Substitutions in a minibinder against a putative acetyltransferase from Oceanicaulis

The binder covers a surface of the putative Oceanicaulis acetyltransferase that is assembled from helices, strands and loops. Methionines, aliphatic side chains and aromatic rings give this surface its nonpolar patches, and acidic and basic residues lie among them. Every effect on binding described here is a prediction, as is every structure: all are computed and none is measured.

Target sequence: MPETTLTRLEPDQFDAVNAMILRSKAFWGYDADMMAKMETVLRLDPAAAAEGRAIAAWQAGAPMGLAQISAPYEAEGGFAVMLDLLFIAPEAIGSGLGKQLYDWALDQARMADAVSLHILSDPNARGFYTAMGASFVEDRPSKLIPDRVLPWLEHRLT

Starting design, a helical minibinder of 64 residues: MVEELFALVDDGFTDDEIEEIIEENYDESEAISMYRELRDKYAGASDAAKRNRLSRILRWILGI

Folding the sequences together gives this model.
Amino acid sequence: MPETTLTRLEPDQFDAVNAMILRSKAFWGYDADMMAKMETVLRLDPAAAAEGRAIAAWQAGAPMGLAQISAPYEAEGGFAVMLDLLFIAPEAIGSGLGKQLYDWALDQARMADAVSLHILSDPNARGFYTAMGASFVEDRPSKLIPDRVLPWLEHRLT
Amino acid sequence: MVEELFALVDDGFTDDEIEEIIEENYDESEAISMYRELRDKYAGASDAAKRNRLSRILRWILGI
């Protein structure tokens, strides 16, 4: 099994990671028009990388995963952090990497003194997040994908 | 378009009020463009808190 390393991102890695995000999203069979919209929206935030709010997983120099969290914001009961991005390369699905990245996000949220992690989940990922300990809050309609609702989940940290 | 959103923050509107204003005045294509602009053009230190807040509101509206 190739060794996986988790690192903060440097600017010369952004293009490779953004390409991996698109490969991961394309795995689920969205049409070309929707993929074009997703490409403009689902990209690593350079400010998050510079602020240490993003981490990438690498195997043999290839990007295999990415997690990105928001800066803390006020929510009911204290501060919350949003899990902005969690993507695994298709070839790494089922490898345990998703849990490693999710645990990183929880650790970062705890270090920021957040009381909860908020997740707006792809429906295909809801089962993963609930297995990791997130709880369902409500469905929210997607403005990008007709007739699609996205589960909003919360992982309480306190 | 982003300058208008920054003005809403400066005028003291709540997140819910900003969300309603965006939904009433912009279509999905415009919201996507504003999100991209906030991410790519406004990653500067002086507006970081406003940018992060508006980006979160737009993600919430778009369902991403």

Each variant is made from, and compared with, the baseline, meaning the best design up to that point.

(1) Leu62Ala shortens a residue in binder helix 4 whose backbone hydrogen-bonds to that of target Lys143. The variant is predicted to bind more weakly, and it cannot be placed on the target with confidence. Alanine has the same backbone groups as leucine, so the loss probably reflects a role for the side chain.

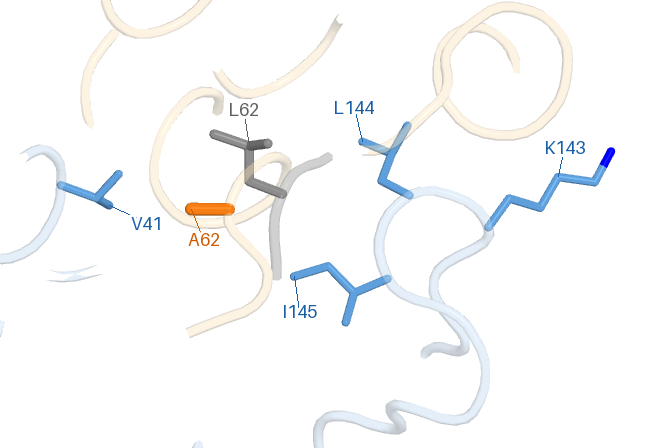
Leu62Ala, with the old side chain in gray, the new one in orange, and target Val41, Lys143, Leu144 and Ile145 in blue. Only one of the repeated predictions is pictured each time, with dashes for its possible hydrogen bonds; the description keeps to bonds found in a majority of the models.

(2) Ala43Lys puts a long, positively charged side chain at a binder loop position that only grazes target Ala47. The substitution is computed to be unfavorable. No reliable binding arrangement emerges, and the faint original contact does little to explain why.

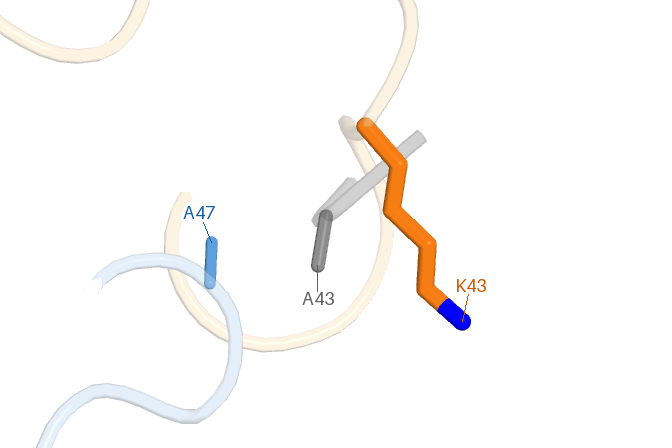
Ala43Lys, shown with target Ala47.

(3) Arg56Ala removes a helix 4 side chain that lies against target Tyr73. The result is expected to be a weaker binder. Its position on the target is uncertain, but the flat guanidinium group of arginine suits an aromatic neighbor, and alanine is probably too short to replace it.

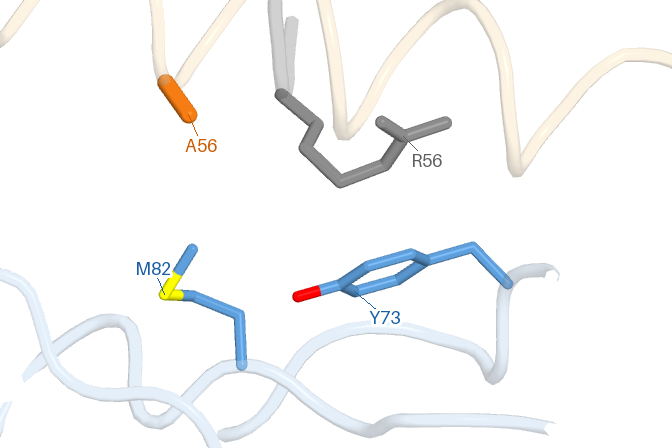
Arg56Ala, shown with target Tyr73 and Met82.

(4) Glu28Asp keeps the negative charge but shortens a helix 3 residue that rests against target Lys143. This variant is predicted to bind more weakly, and its contacts cannot be assigned reliably. Aspartate holds its charge nearer the backbone and is a poorer helix former, either of which may matter.

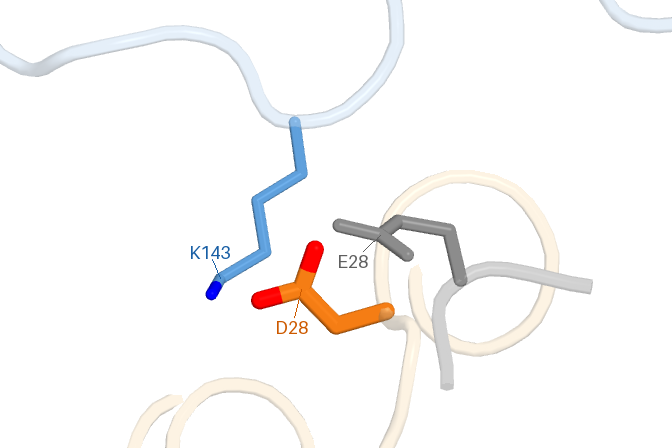
Glu28Asp, superimposed on the baseline's pose, with target Lys143.

(5) Glu28Arg reverses the charge at the same position beside target Lys143. The reversal is computed to be unfavorable and leaves the complex poorly defined. Repulsion from the lysine is plausible, although the aspartate result shows that the sign of the charge is not the whole explanation.

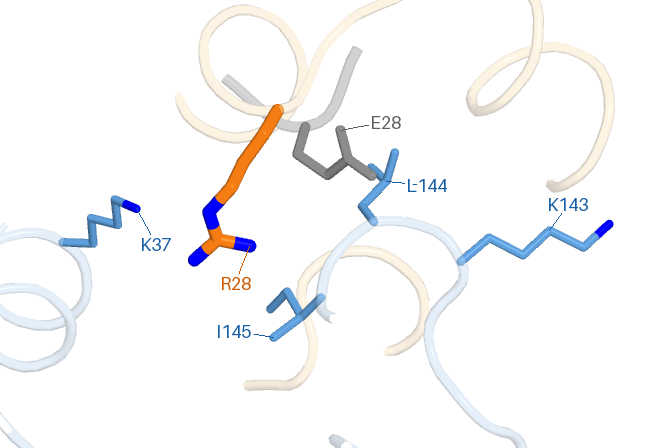
Glu28Arg, shown with target Lys37, Lys143, Leu144 and Ile145.

(6) Leu62Lys introduces a positive charge at the helix 4 position that pairs with the backbone of target Lys143. The variant is expected to be a weaker binder. There is no dependable structure to inspect, but together with the alanine result this suggests a need for nonpolar bulk.

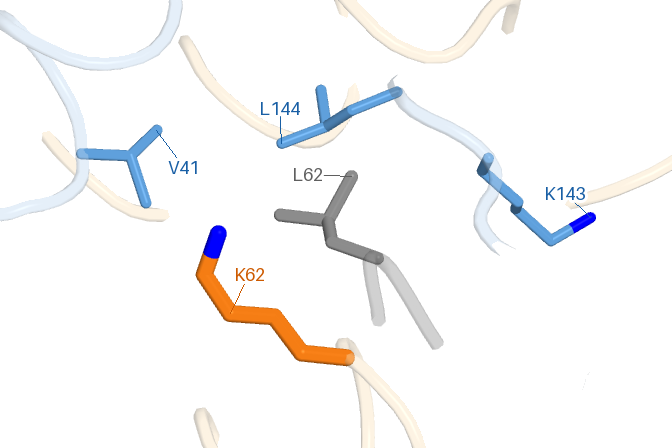
Leu62Lys, superimposed on the baseline's pose, with target Val41, Lys143 and Leu144.

(7) Arg51Gln neutralizes a helix 4 residue that forms a salt bridge with target Asp45. The design is predicted to bind more weakly, with no well-defined placement. Glutamine can hydrogen-bond but cannot form an ion pair, so loss of the bridge is the likely cause. The starting design remains the baseline.

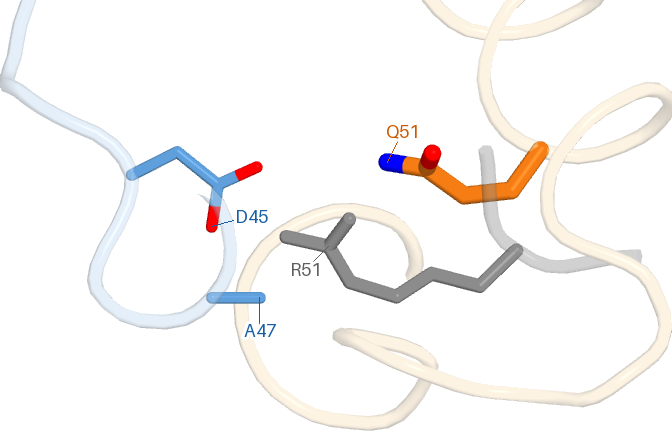
Arg51Gln, shown with target Asp45 and Ala47.

(8) Glu28Ala reduces the helix 3 side chain that touches target Lys143 to a methyl group. The variant is predicted to bind far more tightly and becomes the baseline. Ala28 sits against target Leu144. In helix 4, binder Ile61 also gains contact with Leu144 and makes backbone hydrogen bonds to target Ser142 and Lys143. Since alanine outperforms glutamate, aspartate and arginine, a small, uncharged residue probably lets this target loop settle against the binder.

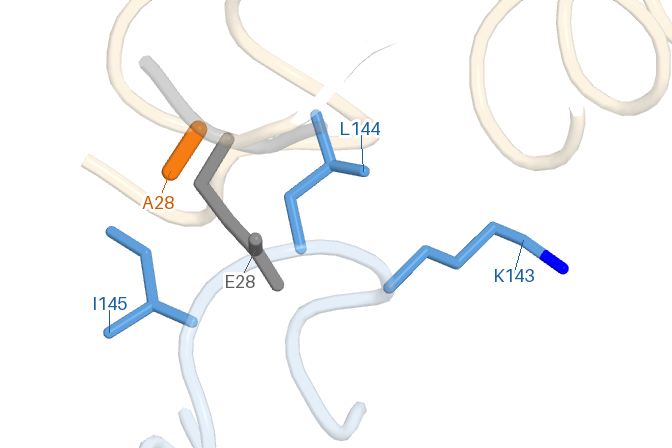
Glu28Ala, shown with target Lys143, Leu144 and Ile145.

(9) Trp60Asp exchanges a large ring in helix 4 for a short acid. The tryptophan lies against Met82, Leu120, Arg140 and Trp152 on the target's strands and has a backbone hydrogen bond to Arg140. The exchange is computed to be unfavorable and is not kept. Asp60 merely brushes Met82, and binder Ile64 loses touch with target Lys37 and Ile145. Binder Ala43 gains contact with target Pro46 and Ala47, but this apparently cannot make up for uncovering a largely nonpolar patch.

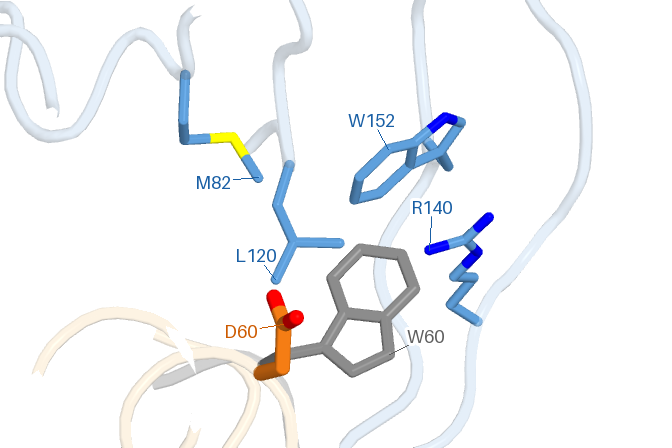
Trp60Asp, shown with target Met82, Leu120, Arg140 and Trp152.

(10) Leu62Ala is now made in the Ala28 baseline, where the leucine contacts target Leu144 and makes a backbone hydrogen bond to Ser142. A much weaker binder is expected. Ala62 pairs with the backbone of target Lys143 instead, the leucine's contacts disappear, and binder Ile61 also loses its bond to Ser142. The leucine side chain may hold the end of helix 4 in register with the target loop.

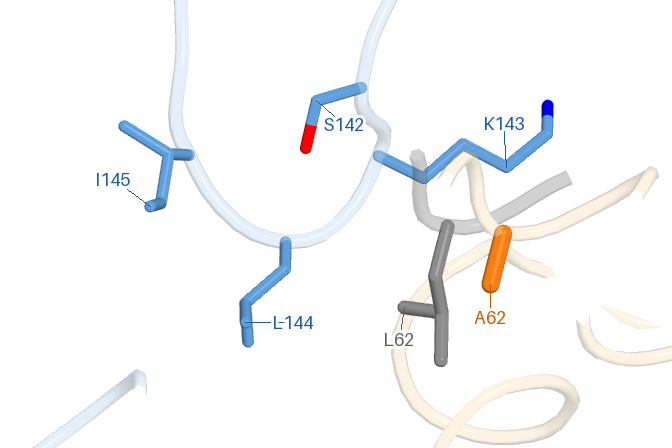
Leu62Ala, shown with target Ser142, Lys143, Leu144 and Ile145.

(11) Ile64Phe enlarges the binder's C-terminal loop residue, which nestles among target Met34, Lys37, Met38, Val41, Leu42 and Ile145. The substitution is computed to be favorable and is carried forward. Phe64 retains these neighbors and also reaches target Arg148, while binder Arg59 gains packing against target Asp84. The ring probably fills this mostly hydrophobic pocket more completely.

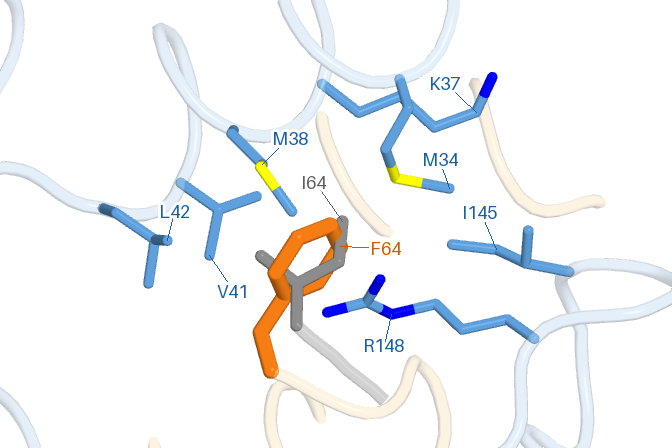
Ile64Phe, shown with target Met34, Lys37, Met38, Val41, Leu42, Ile145 and Arg148.

(12) Leu62Glu places an acid where the leucine now touches target Leu144 and Ile145 and keeps its backbone bond to Ser142. The variant is predicted to bind far more weakly, and no trustworthy complex is obtained. A charge is likely to be costly against these aliphatic residues, in keeping with the preference for leucine over both lysine and alanine.

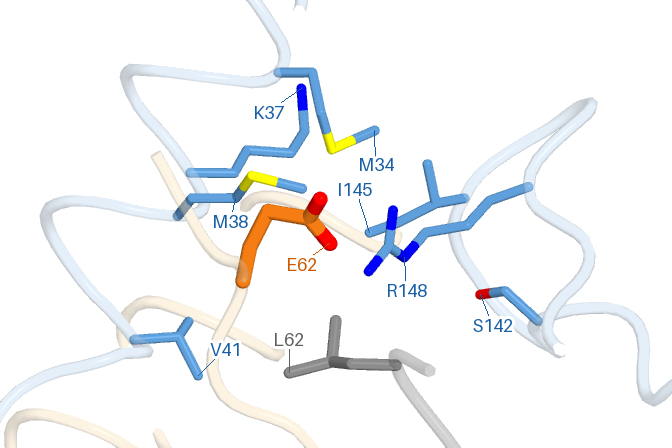
Leu62Glu, superimposed on the baseline's pose, with target residues including Met38, Val41, Ser142, Ile145 and Arg148.

(13) Trp60Phe presents a smaller aromatic ring to target Met82, Leu120, Arg140 and Trp152, the tryptophan's partners. The change is computed to be strongly unfavorable. Phe60 touches the same residues, but the backbone hydrogen bond to Arg140 is gone. With aspartate also disfavored, the site seems to depend on the size and shape of the indole, which may position the backbone as well.

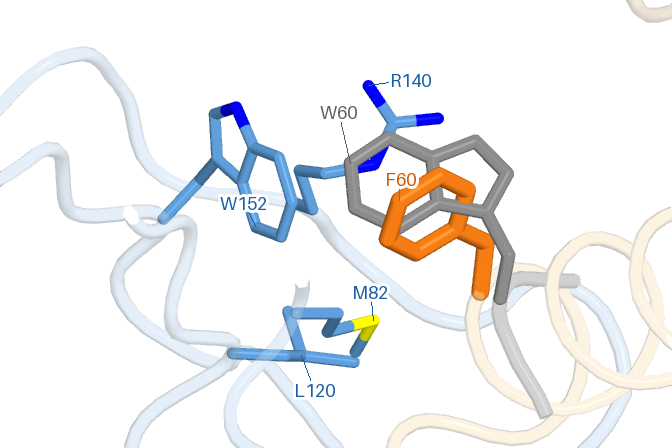
Trp60Phe, shown with target Met82, Leu120, Arg140 and Trp152.

(14) Arg59Gly deletes a helix 4 side chain that leans on target Asp84 and hydrogen-bonds to its backbone. This design is expected to be a far weaker binder, and its binding geometry is unresolved. Glycine both removes those interactions and tends to destabilize helices, and the two effects cannot be separated here.

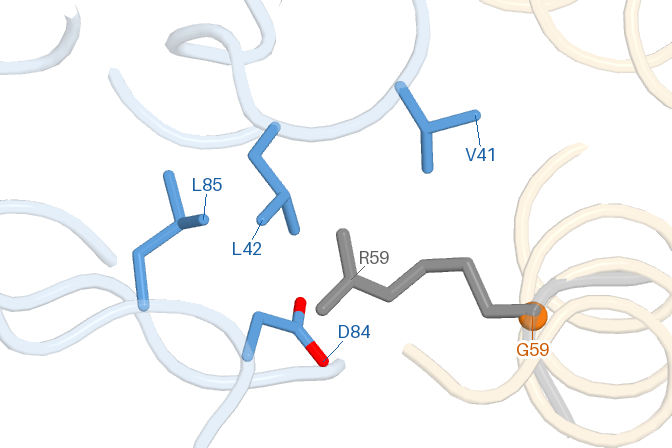
Arg59Gly, superimposed on the baseline's pose, with target Val41, Leu42, Asp84 and Leu85.

(15) Tyr35Gln replaces a helix 3 ring that rests on target Val41 with a polar amide. Predicted binding is essentially unchanged, and the baseline keeps its tyrosine. Gln35 makes only marginal contact with Val41, which suggests that the ring's packing contributes little.

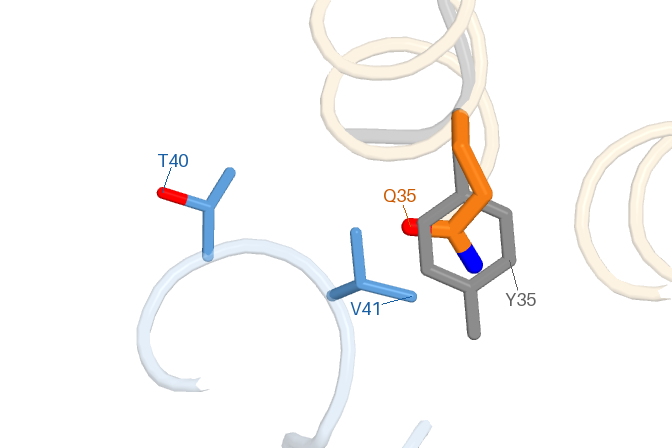
Tyr35Gln, shown with target Thr40 and Val41.

(16) Ala31Ile adds branched bulk at a helix 3 position that scarcely reaches target Leu144. The substitution is computed to be about neutral and is not retained. Ile31 contacts target Lys143, and binder Glu19 gains a salt bridge to target Arg140. Among other shifts, however, binder Glu23 and Ala28 lose their respective contacts with Lys143 and Leu144. The gains and losses appear to cancel.

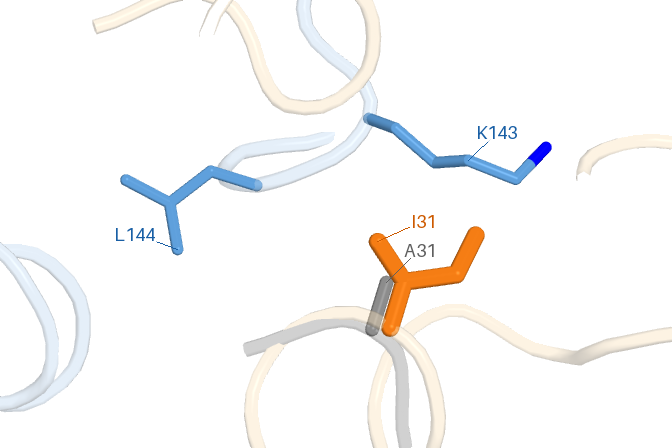
Ala31Ile, shown with target Lys143 and Leu144.

(17) Glu23Val puts a compact nonpolar residue in helix 2, where the glutamate touches target Lys143 without forming a salt bridge. The variant is predicted to bind more tightly and becomes the baseline. Val23 meets both Lys143 and Leu144, and binder Glu19 now forms a salt bridge with Lys143. Valine probably suits the leucine and the aliphatic stem of the lysine, leaving the charged tip to Glu19.

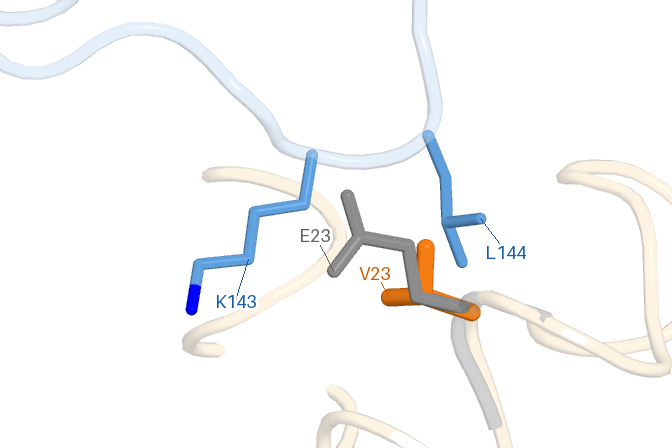
Glu23Val, shown with target Lys143 and Leu144.

The best design overall carries Glu23Val, Glu28Ala and Ile64Phe. It is predicted to bind far more tightly than the starting design, and its interface is modelled with confidence.

Final sequence: MVEELFALVDDGFTDDEIEEIIVENYDASEAISMYRELRDKYAGASDAAKRNRLSRILRWILGF

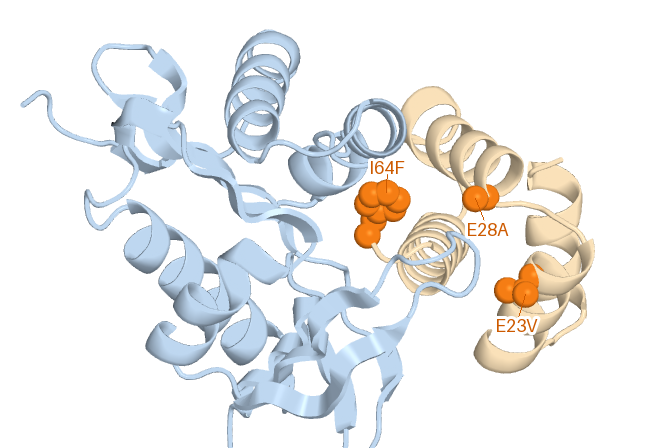
The final complex, with the target in pale blue, the binder in pale orange, and the side chains that differ from the start as orange spheres.

The predictions favor a binder whose C-terminal residues carry the nonpolar core of the interface: tryptophan at position 60 on the target's strands, leucine at 62 against target Leu144 and Ile145, and phenylalanine at 64 in the pocket around target Met38, Val41 and Leu42. Along the target loop from Ser142 to Ile145, they favor small nonpolar side chains at binder positions 23 and 28, accompanied by backbone hydrogen bonds from Ile61 and Leu62 and a salt bridge from Glu19. Binder arginines 51, 56 and 59, facing target Asp45, Tyr73 and Asp84 respectively, are each preferred to the one replacement tried, whereas positions 31 and 35 appear more tolerant. The predictions disfavor a smaller residue at 60, truncation or charge at 62, a charged side chain at 28, and lysine at 43.